# Designing an antibody Fv against a Nevskiaceae glutaredoxin family protein

Target, a glutaredoxin family protein from Nevskiaceae (residues unprefixed): MATADFILLGRPECHLCEDFEAELRAHWPADGALQLRVADVDDRGEWRMRYGARIPVLLDADGEVALEGRFDLQRWQAVCARVQNRGG

Starting Fv (heavy chain H: and light chain L:, each numbered sequentially): VH: QVQLQQSGAELVKPGASVKLSCKASGYTFTGYFMNWVRQRPEQGLEWIGWIDPRDGETQYNEKFKGKATLTTDTSSSTAYMQLSRLTSEDSAVYFCARETELLPFSYWGQGTLVTVSA VL: DIVMTQSPATLSVTPGDRVSLSCRASQSIKNYLHWYQQKSHESPRLLIKYASELYSGIPSRFSGSGSGSDFTLSINSVEPEDVGVYYCQNDFGDGITFGAGTKLELK

This is the structural model for those sequences.
């Protein structure tokens, strides 16, 4: 399995999380360069403690929050540009 | 670059306490949980607990509740573990290890040897 | 508590061998299973995260597979430098547990 570049944290039956994921996938780079894992925030105690009240939360490869709450296309595009430059 | 520098070896008597340190550098200390792991001679790894340096929240392996106390000093980017009421069963190497939300223990300290001897 | 059972306890190999190390969880841990290598007198080193994701800088001869409760670490051509103890680790839920380790040694 390829290493995930991002993890999207949410919960089952979280409509905001579902909407966020749908928007993220609709704007996901089509070339297969980035890998997304979707996970339940309650699967790890550390995630639940830090992010349980903040979901949906998108984390990058360094564990930093890339996006949260509402999907913002402009911020997502900036994140993608930053990742491609670091990939050098 | 990320570094976790642990305090030096300890030789202590049964019944005493010891406080071990793990000084972090190369990253934002409050951004990541610090974990502690015990390795007794010729044995495997045992998770002791973690601490969130941002607010001091902790979680302990039940075996170590009452034995280990985790704290941090954010001004010095240092995590601490106090081990109390030491017995020979506590003789071990103690590691600190950093995790992130995407990476389990990817950075480890060099370990601190604690020897409990009468 | 989730118990992690590793087998075999010791595996004696010749350089170039293809080897597999087993790790089994006492209940499903999804893919929250990680593999570490510890060489003599060193700190553990992360090899595989989330069952199958190779960590940065780890040689491609290492691979991981499995999900749920049965996991395997594979080395497709053992090198002499691979001697050490291999631990699996679970971090599903609120606790963290390690297997007892598999010692990899040269014949």
């Amino acid at each position: 399995m390829a290493t995930a570049d991002f993890i999207l944290l949410g919960r089952p039956e979280c409509h905001l999380c579902e909407d966020f994921e749908a928007e993220l996938r609709a704007h996901w780079p089509a070339d297969g360069a980035l890998q997304l894992r979707v996970a339940d925030v309650d699967d790890r105690g550390e995630w639940r403690m830090r992010y349980g009240a903040r979901i949906p939360v998108l984390l990058d490869a360094d564990g930093e929050v890339a996006l949260e709450g509402r999907f913002d296309l402009q911020r997502w595009q900036a994140v993608c540009a930053r990742v491609q430059n670091r990939g050098g | 670059q990320v570094q976790l520098q642990q305090s030096g070896a300890e030789l202590v008597k049964p019944g005493a306490s010891v406080k071990l340190s793990c000084k972090a550098s190369g990253y934002t200390f409050t951004g990541y949980f610090m974990n502690w792991v015990r390795q007794r001679p010729e044995q495997g790894l045992e998770w002791i607990g973690w601490i969130d340096p941002r607010d001091g929240e902790t979680q302990y392996n039940e075996k170590f509740k009452g034995k280990a106390t985790l704290t941090t000093d954010t001004s010095s980017s240092t995590a601490y573990m106090q081990l109390s009421r030491l017995t020979s069963e506590d003789s071990a190497v103690y590691f600190c290890a950093r995790e992130t939300e995407l990476l389990p223990f990817s950075y480890w300290g060099q370990g601190t040897l604690v020897t409990v001897s009468a | 508590d989730i118990v992690m059972t590793q087998s075999p306890a010791t595996l004696s190999v010749t350089p170039g061998d293809r080897v597999s190390l087993s790790c089994r969880a006492s209940q499903s841990i999804k893919n929250y299973l990680h593999w570490y290598q510890q060489k003599s007198h060193e700190s553990p080193r992360l090899l595989i995260k989330y069952a199958s994701e190779l960590y940065s800088g780890i040689p491609s001869r290492f691979s991981g597979s499995g999900s749920g409760s049965d996991f395997t670490l594979s080395i497709n051509s053992v090198e002499p430098e691979d001697v050490g103890v291999y631990y699996c680790q679970n971090d599903f839920g609120d606790g963290i547990t390690f297997g007892a380790g598999t010692k990899l040694e040269l014949k």

All structures and binding effects described here are computed, and none is measured.

## 1. H:F33->L

H:F33->L leaves the modelled interaction about the same. The CDR-H1 phenylalanine lies against E46, M49 and R50 on a target helix, whereas the smaller leucine keeps only E46. The ring's extra reach appears dispensable, and the starting Fv remains the parent sequence.

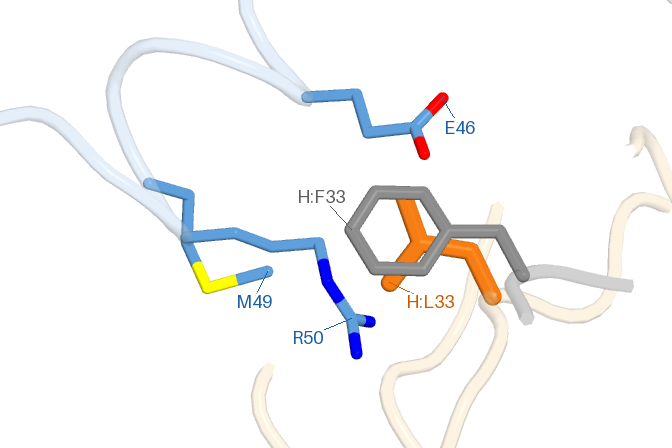
H:F33->L beside E46, M49 and R50, with the old side chain gray, the new one orange and target residues blue. The close-ups each come from a single predicted structure, whose polar contacts are dashed; a bond that most other predictions lack is treated as absent in the text.

## 2. H:L102->I/L:S52->V/L:F92->Y

The calculation is indifferent to H:L102->I/L:S52->V/L:F92->Y. Isoleucine in CDR-H3 packs against I7, D60 and A61 just as leucine does. Valine in CDR-L2 still only grazes M1, and tyrosine in CDR-L3 preserves the aromatic contact with D43. These substitutions find no new partners, and none is kept.

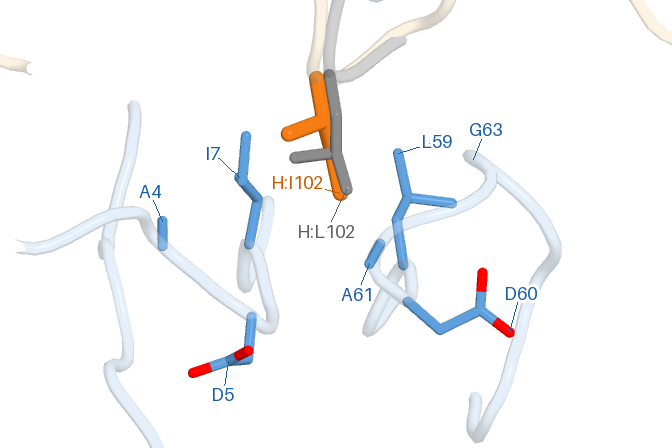
H:L102->I among target residues including I7, D60 and A61.

## 3. H:L102->T

With H:L102->T, the modelled interaction holds level. Threonine keeps the I7 contact, packs against L59 and G63, and hydrogen-bonds to the backbone of D60, A61 and G63. Nearby, H:T100 meets D62. The new bonds may only offset the cost of taking a polar group out of water, and the parent sequence keeps leucine.

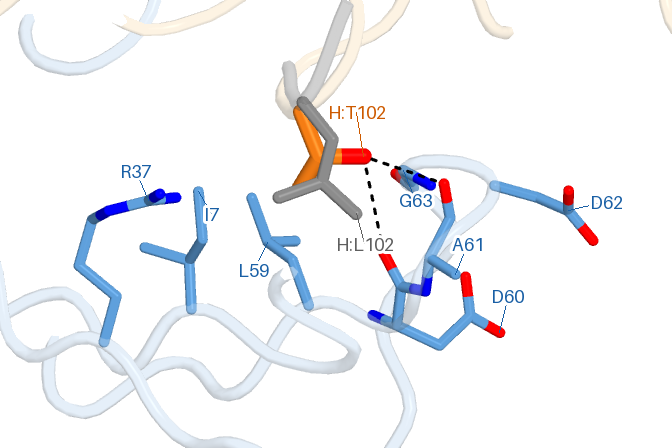
H:L102->T with I7, L59, D60, A61 and G63.

## 4. H:G31->E/L:D94->Q

H:G31->E/L:D94->Q is neither favored nor disfavored by the calculation. The CDR-H1 glutamate retains glycine's backbone hydrogen bond to R50 but brings a negative charge near E64, and H:Y32 loses its bond to the D62 backbone. In CDR-L3, glutamine gives up the salt bridge to R48. These apparent drawbacks do not explain the level result. The pair is set aside.

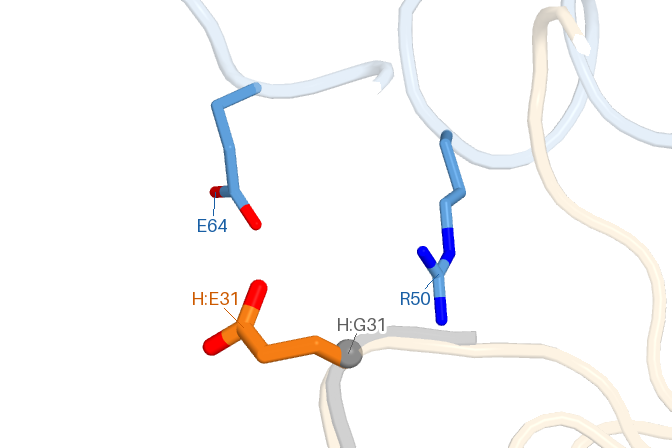
H:G31->E near R50 and E64.

## 5. H:Y32->F

H:Y32->F makes no appreciable difference to the modelled interaction. Removing the hydroxyl in CDR-H1 ends hydrogen bonds to E64 and the D62 backbone, leaving a ring that scarcely reaches the target. Those bonds seem to contribute little, perhaps because water can replace them. The parent sequence stands.

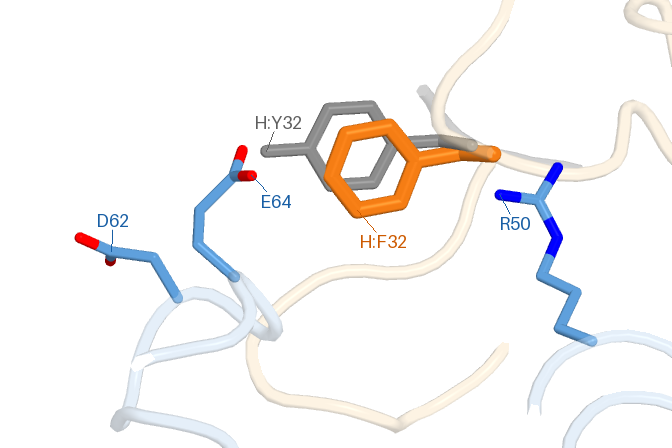
H:Y32->F alongside R50, D62 and E64.

## 6. H:G31->N/H:L103->S

The modelled interaction gets stronger with H:G31->N/H:L103->S. Where glycine offers a backbone bond to R50, asparagine hydrogen-bonds to E64. Its neutral amide plausibly suits that acidic neighbor better than the glutamate of design 4.

H:103 in CDR-H3 has no persistent target contact as either residue, but nearby H:E101 gains a salt bridge to R44 and a hydrogen bond to W47, suggesting that the loop shifts. Either substitution could be responsible for the gain, and both enter the parent sequence.

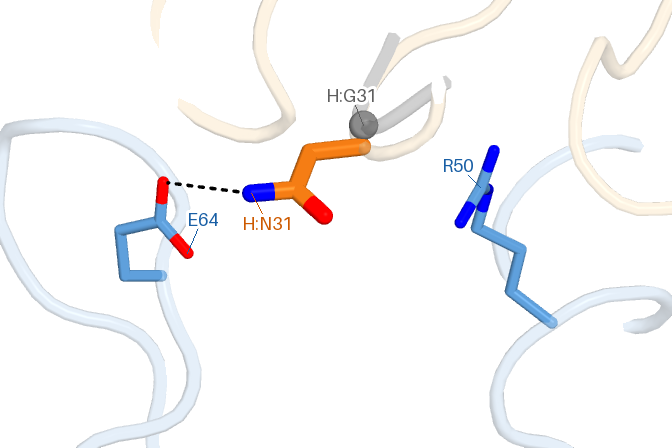
H:G31->N with R50 and E64.

## 7. L:I96->K

L:I96->K is favored by the calculation. The CDR-L3 isoleucine makes no lasting target contact, whereas lysine forms a salt bridge with E46. The cation also lies near R44, and L:D91 now approaches E46, but the new bridge apparently outweighs these like-charge pairings. Lysine may also ease the crowding of acidic groups around E46, which include H:E99. It is carried forward.

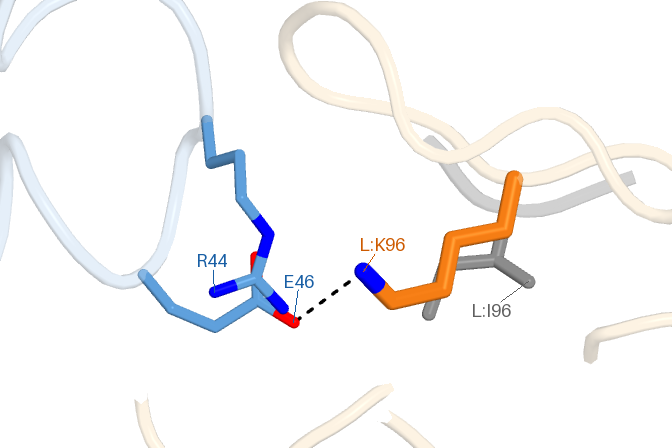
L:I96->K next to R44 and E46.

## 8. H:T100->L/H:E101->P/L:N31->D

H:T100->L/H:E101->P/L:N31->D strengthens the modelled interaction. In CDR-H3, leucine brushes A61 and D62, where threonine has no regular contact. Glutamate's packing against W47, Y51 and L59 gives way to proline's against L59 and G63, while H:L102 gains D5 and F6. An uncharged residue plausibly fits this largely hydrophobic patch better.

In CDR-L1, aspartate forms a salt bridge to R37 from a previously unengaged position, while L:E53 loses its own bridge to R37 and its packing against T3. The contributions cannot be separated, and all three substitutions join the parent sequence.

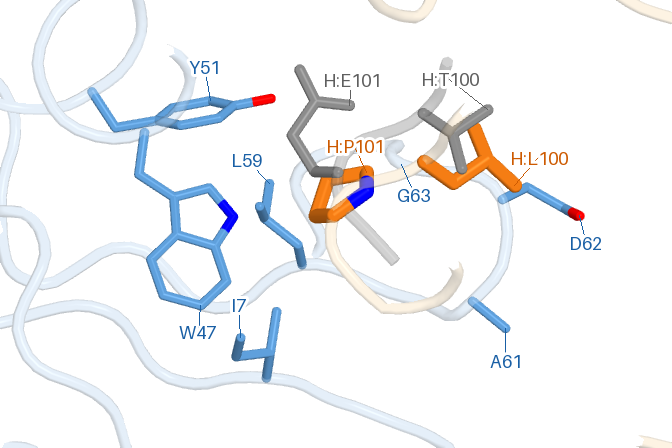
H:T100->L/H:E101->P amid target residues including W47, Y51, L59, D62 and G63.

## 9. H:R54->L

The modelled interaction is essentially unchanged by H:R54->L. The CDR-H2 arginine sits close to the target's positively charged R50 and R54. Leucine removes that pairing and still packs against R50, though H:L102 loses D5. The repulsion may be mild to begin with, and arginine stays.

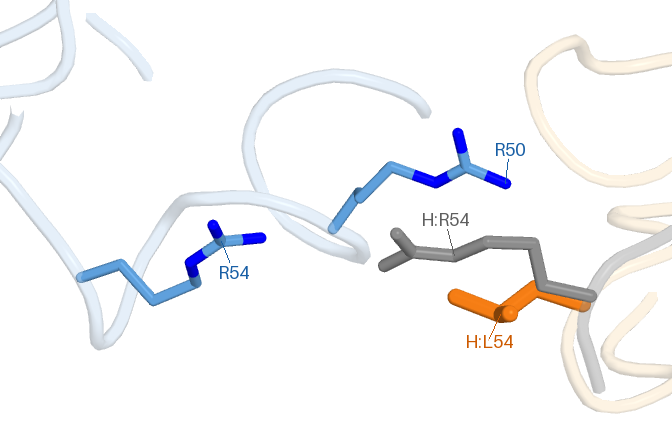
H:R54->L facing the target's R50 and R54.

## 10. H:P101->V

For H:P101->V, the calculation shows no preference. Valine keeps proline's contacts with L59 and G63, adds I7, and makes a backbone hydrogen bond to W47. Elsewhere, H:N31 loses its bond to E64 and H:L102 loses D5. Either compact nonpolar residue seems to suit this CDR-H3 site, and proline is retained.

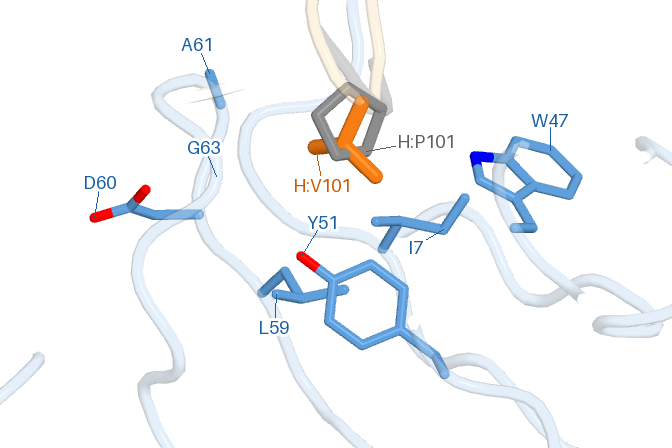
H:P101->V with I7, W47, L59 and G63.

## 11. L:D94->S

L:D94->S is neutral in the calculation. Serine abandons the CDR-L3 salt bridge to R48 and only skims G45 and R48. Together with the glutamine in design 4, this suggests that the bridge adds little. The parent sequence is unchanged.

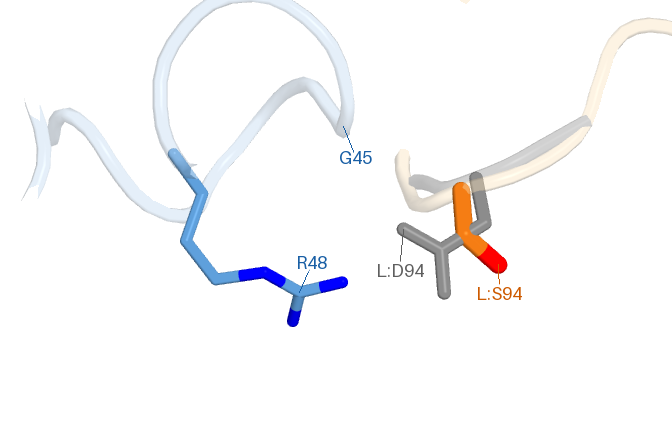
L:D94->S near G45 and R48.

## 12. H:Y32->S/H:P101->V

After H:Y32->S/H:P101->V, the modelled interaction stays roughly where it is. Tyrosine in the current parent sequence makes only glancing contact with R50, as does serine, so there is little to lose. Valine trades G63 for packing against I7 and W47, keeps L59, and bonds to W47 through its backbone. H:L102 again loses D5. Neither substitution is adopted.

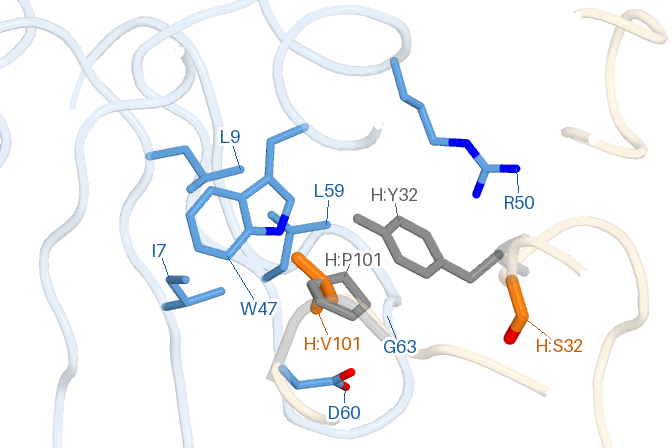
H:Y32->S/H:P101->V with target residues including I7, W47, R50 and L59.

## 13. H:Y32->G/L:S52->T

The calculation favors H:Y32->G/L:S52->T. Glycine, like tyrosine, hardly meets R50. In CDR-L2, threonine turns serine's faint contact with M1 into packing, while L:E53 loses contact with that residue.

Threonine's methyl group may help, or glycine may let CDR-H1 settle differently. However, the similarly sized L:V52 of design 2 and the small H:S32 of design 12 come with no gain, so the cause remains uncertain. Both substitutions pass into the parent sequence.

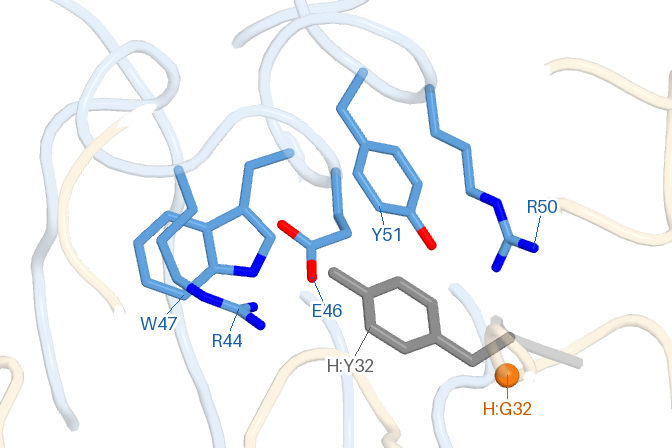
H:Y32->G with target residues including W47, R50 and Y51.

## 14. H:R54->L/H:E57->N

H:R54->L/H:E57->N yields a modelled interaction comparable to that of the parent sequence. In CDR-H2, leucine again removes the like-charge pairing, and asparagine rests against M49 as glutamate does. H:E99 gains packing with R44 and H:P101 with W47, but the backbone bonds from H:N31 to R50 and H:P101 to W47 disappear, along with proline's G63 contact. Gains and losses may cancel, and the pair is dropped.

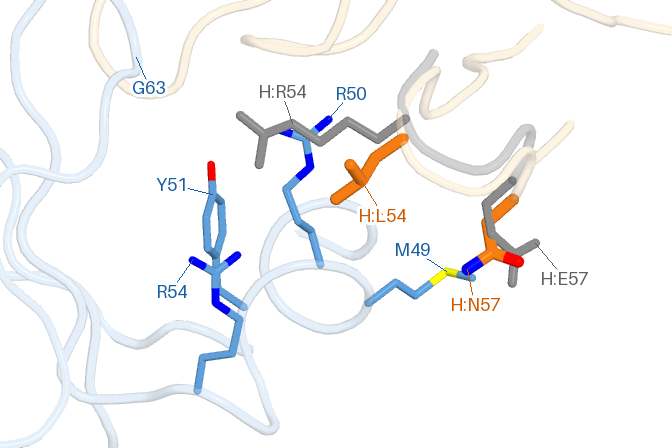
H:R54->L/H:E57->N beside target residues including M49, R50 and R54.

## 15. H:E57->N/H:E99->S

The modelled interaction barely moves with H:E57->N/H:E99->S. Asparagine again preserves the M49 contact. The CDR-H3 glutamate bridges to R44 while pressing against the like-charged E46, and serine replaces both interactions with a hydrogen bond to E46. The backbones of H:L100 and H:P101 now bond to R44, possibly compensating for the lost bridge. The parent sequence is retained.

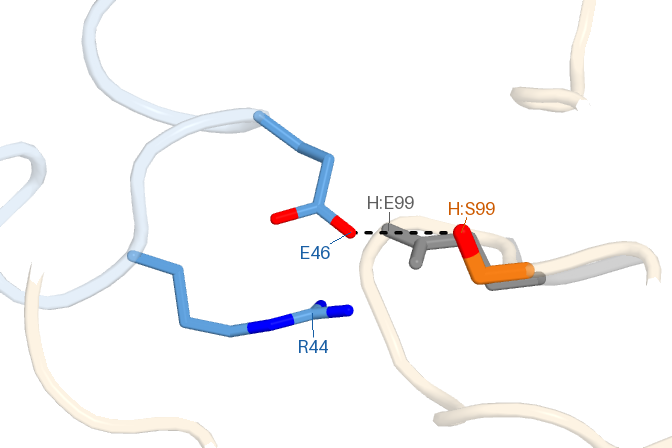
H:E99->S with R44 and E46.

## The resulting design

Design 13 is the best overall, carrying H:G31->N/H:Y32->G/H:T100->L/H:E101->P/H:L103->S/L:N31->D/L:S52->T/L:I96->K. Its modelled interaction is far stronger than that of the starting Fv, and its interface is predicted with confidence.

Final Fv: VH: QVQLQQSGAELVKPGASVKLSCKASGYTFTNGFMNWVRQRPEQGLEWIGWIDPRDGETQYNEKFKGKATLTTDTSSSTAYMQLSRLTSEDSAVYFCARELPLSPFSYWGQGTLVTVSA VL: DIVMTQSPATLSVTPGDRVSLSCRASQSIKDYLHWYQQKSHESPRLLIKYATELYSGIPSRFSGSGSGSDFTLSINSVEPEDVGVYYCQNDFGDGKTFGAGTKLELK

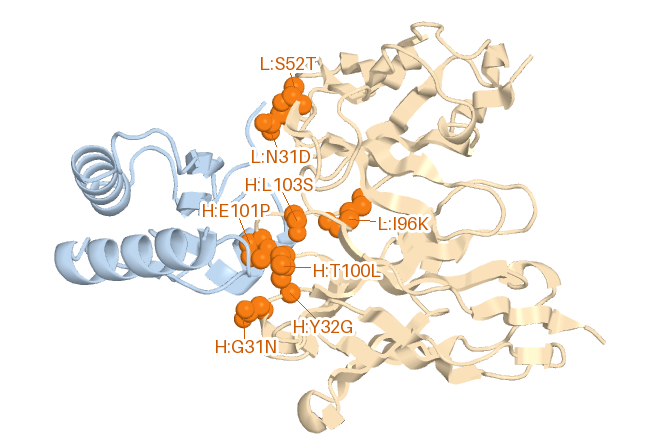
The final complex, with the target pale blue, the binder pale orange and side chains that differ from the start as orange spheres.

## What this target wants from a binder

The predictions favor complementary charges along the target's D43 to R50 stretch. The clearest evidence is for lysine at L:96 opposite E46, the only gain traced to a single substitution. Around it, L:D91 and H:E99 pair with R44, L:K30 with D43, and H:D52 with R50. Aromatic L:Y32 covers D43, R44 and W47, while H:W50 covers E46 and M49. Apart from H:E99, these supporting residues are never varied, so their importance is inferred from contacts.

Near I7, L59 and A61, the calculation favors a largely nonpolar CDR-H3, with proline or valine at H:101 and leucine at H:100 and H:102, though H:102 also accepts isoleucine or threonine. An amide at H:31 by E64, an acid at L:31 by R37, and threonine at L:52 by M1 each belong to a favored combination, as do the small H:G32 and H:S103.

No design is clearly disfavored, so the cautions are tentative. Avoid an acid at H:31 facing E64, and avoid judging a substitution by its polar contacts alone: adding hydrogen bonds at H:102, removing the L:D94 salt bridge, and relieving the like charge at H:54 all leave predicted binding about the same.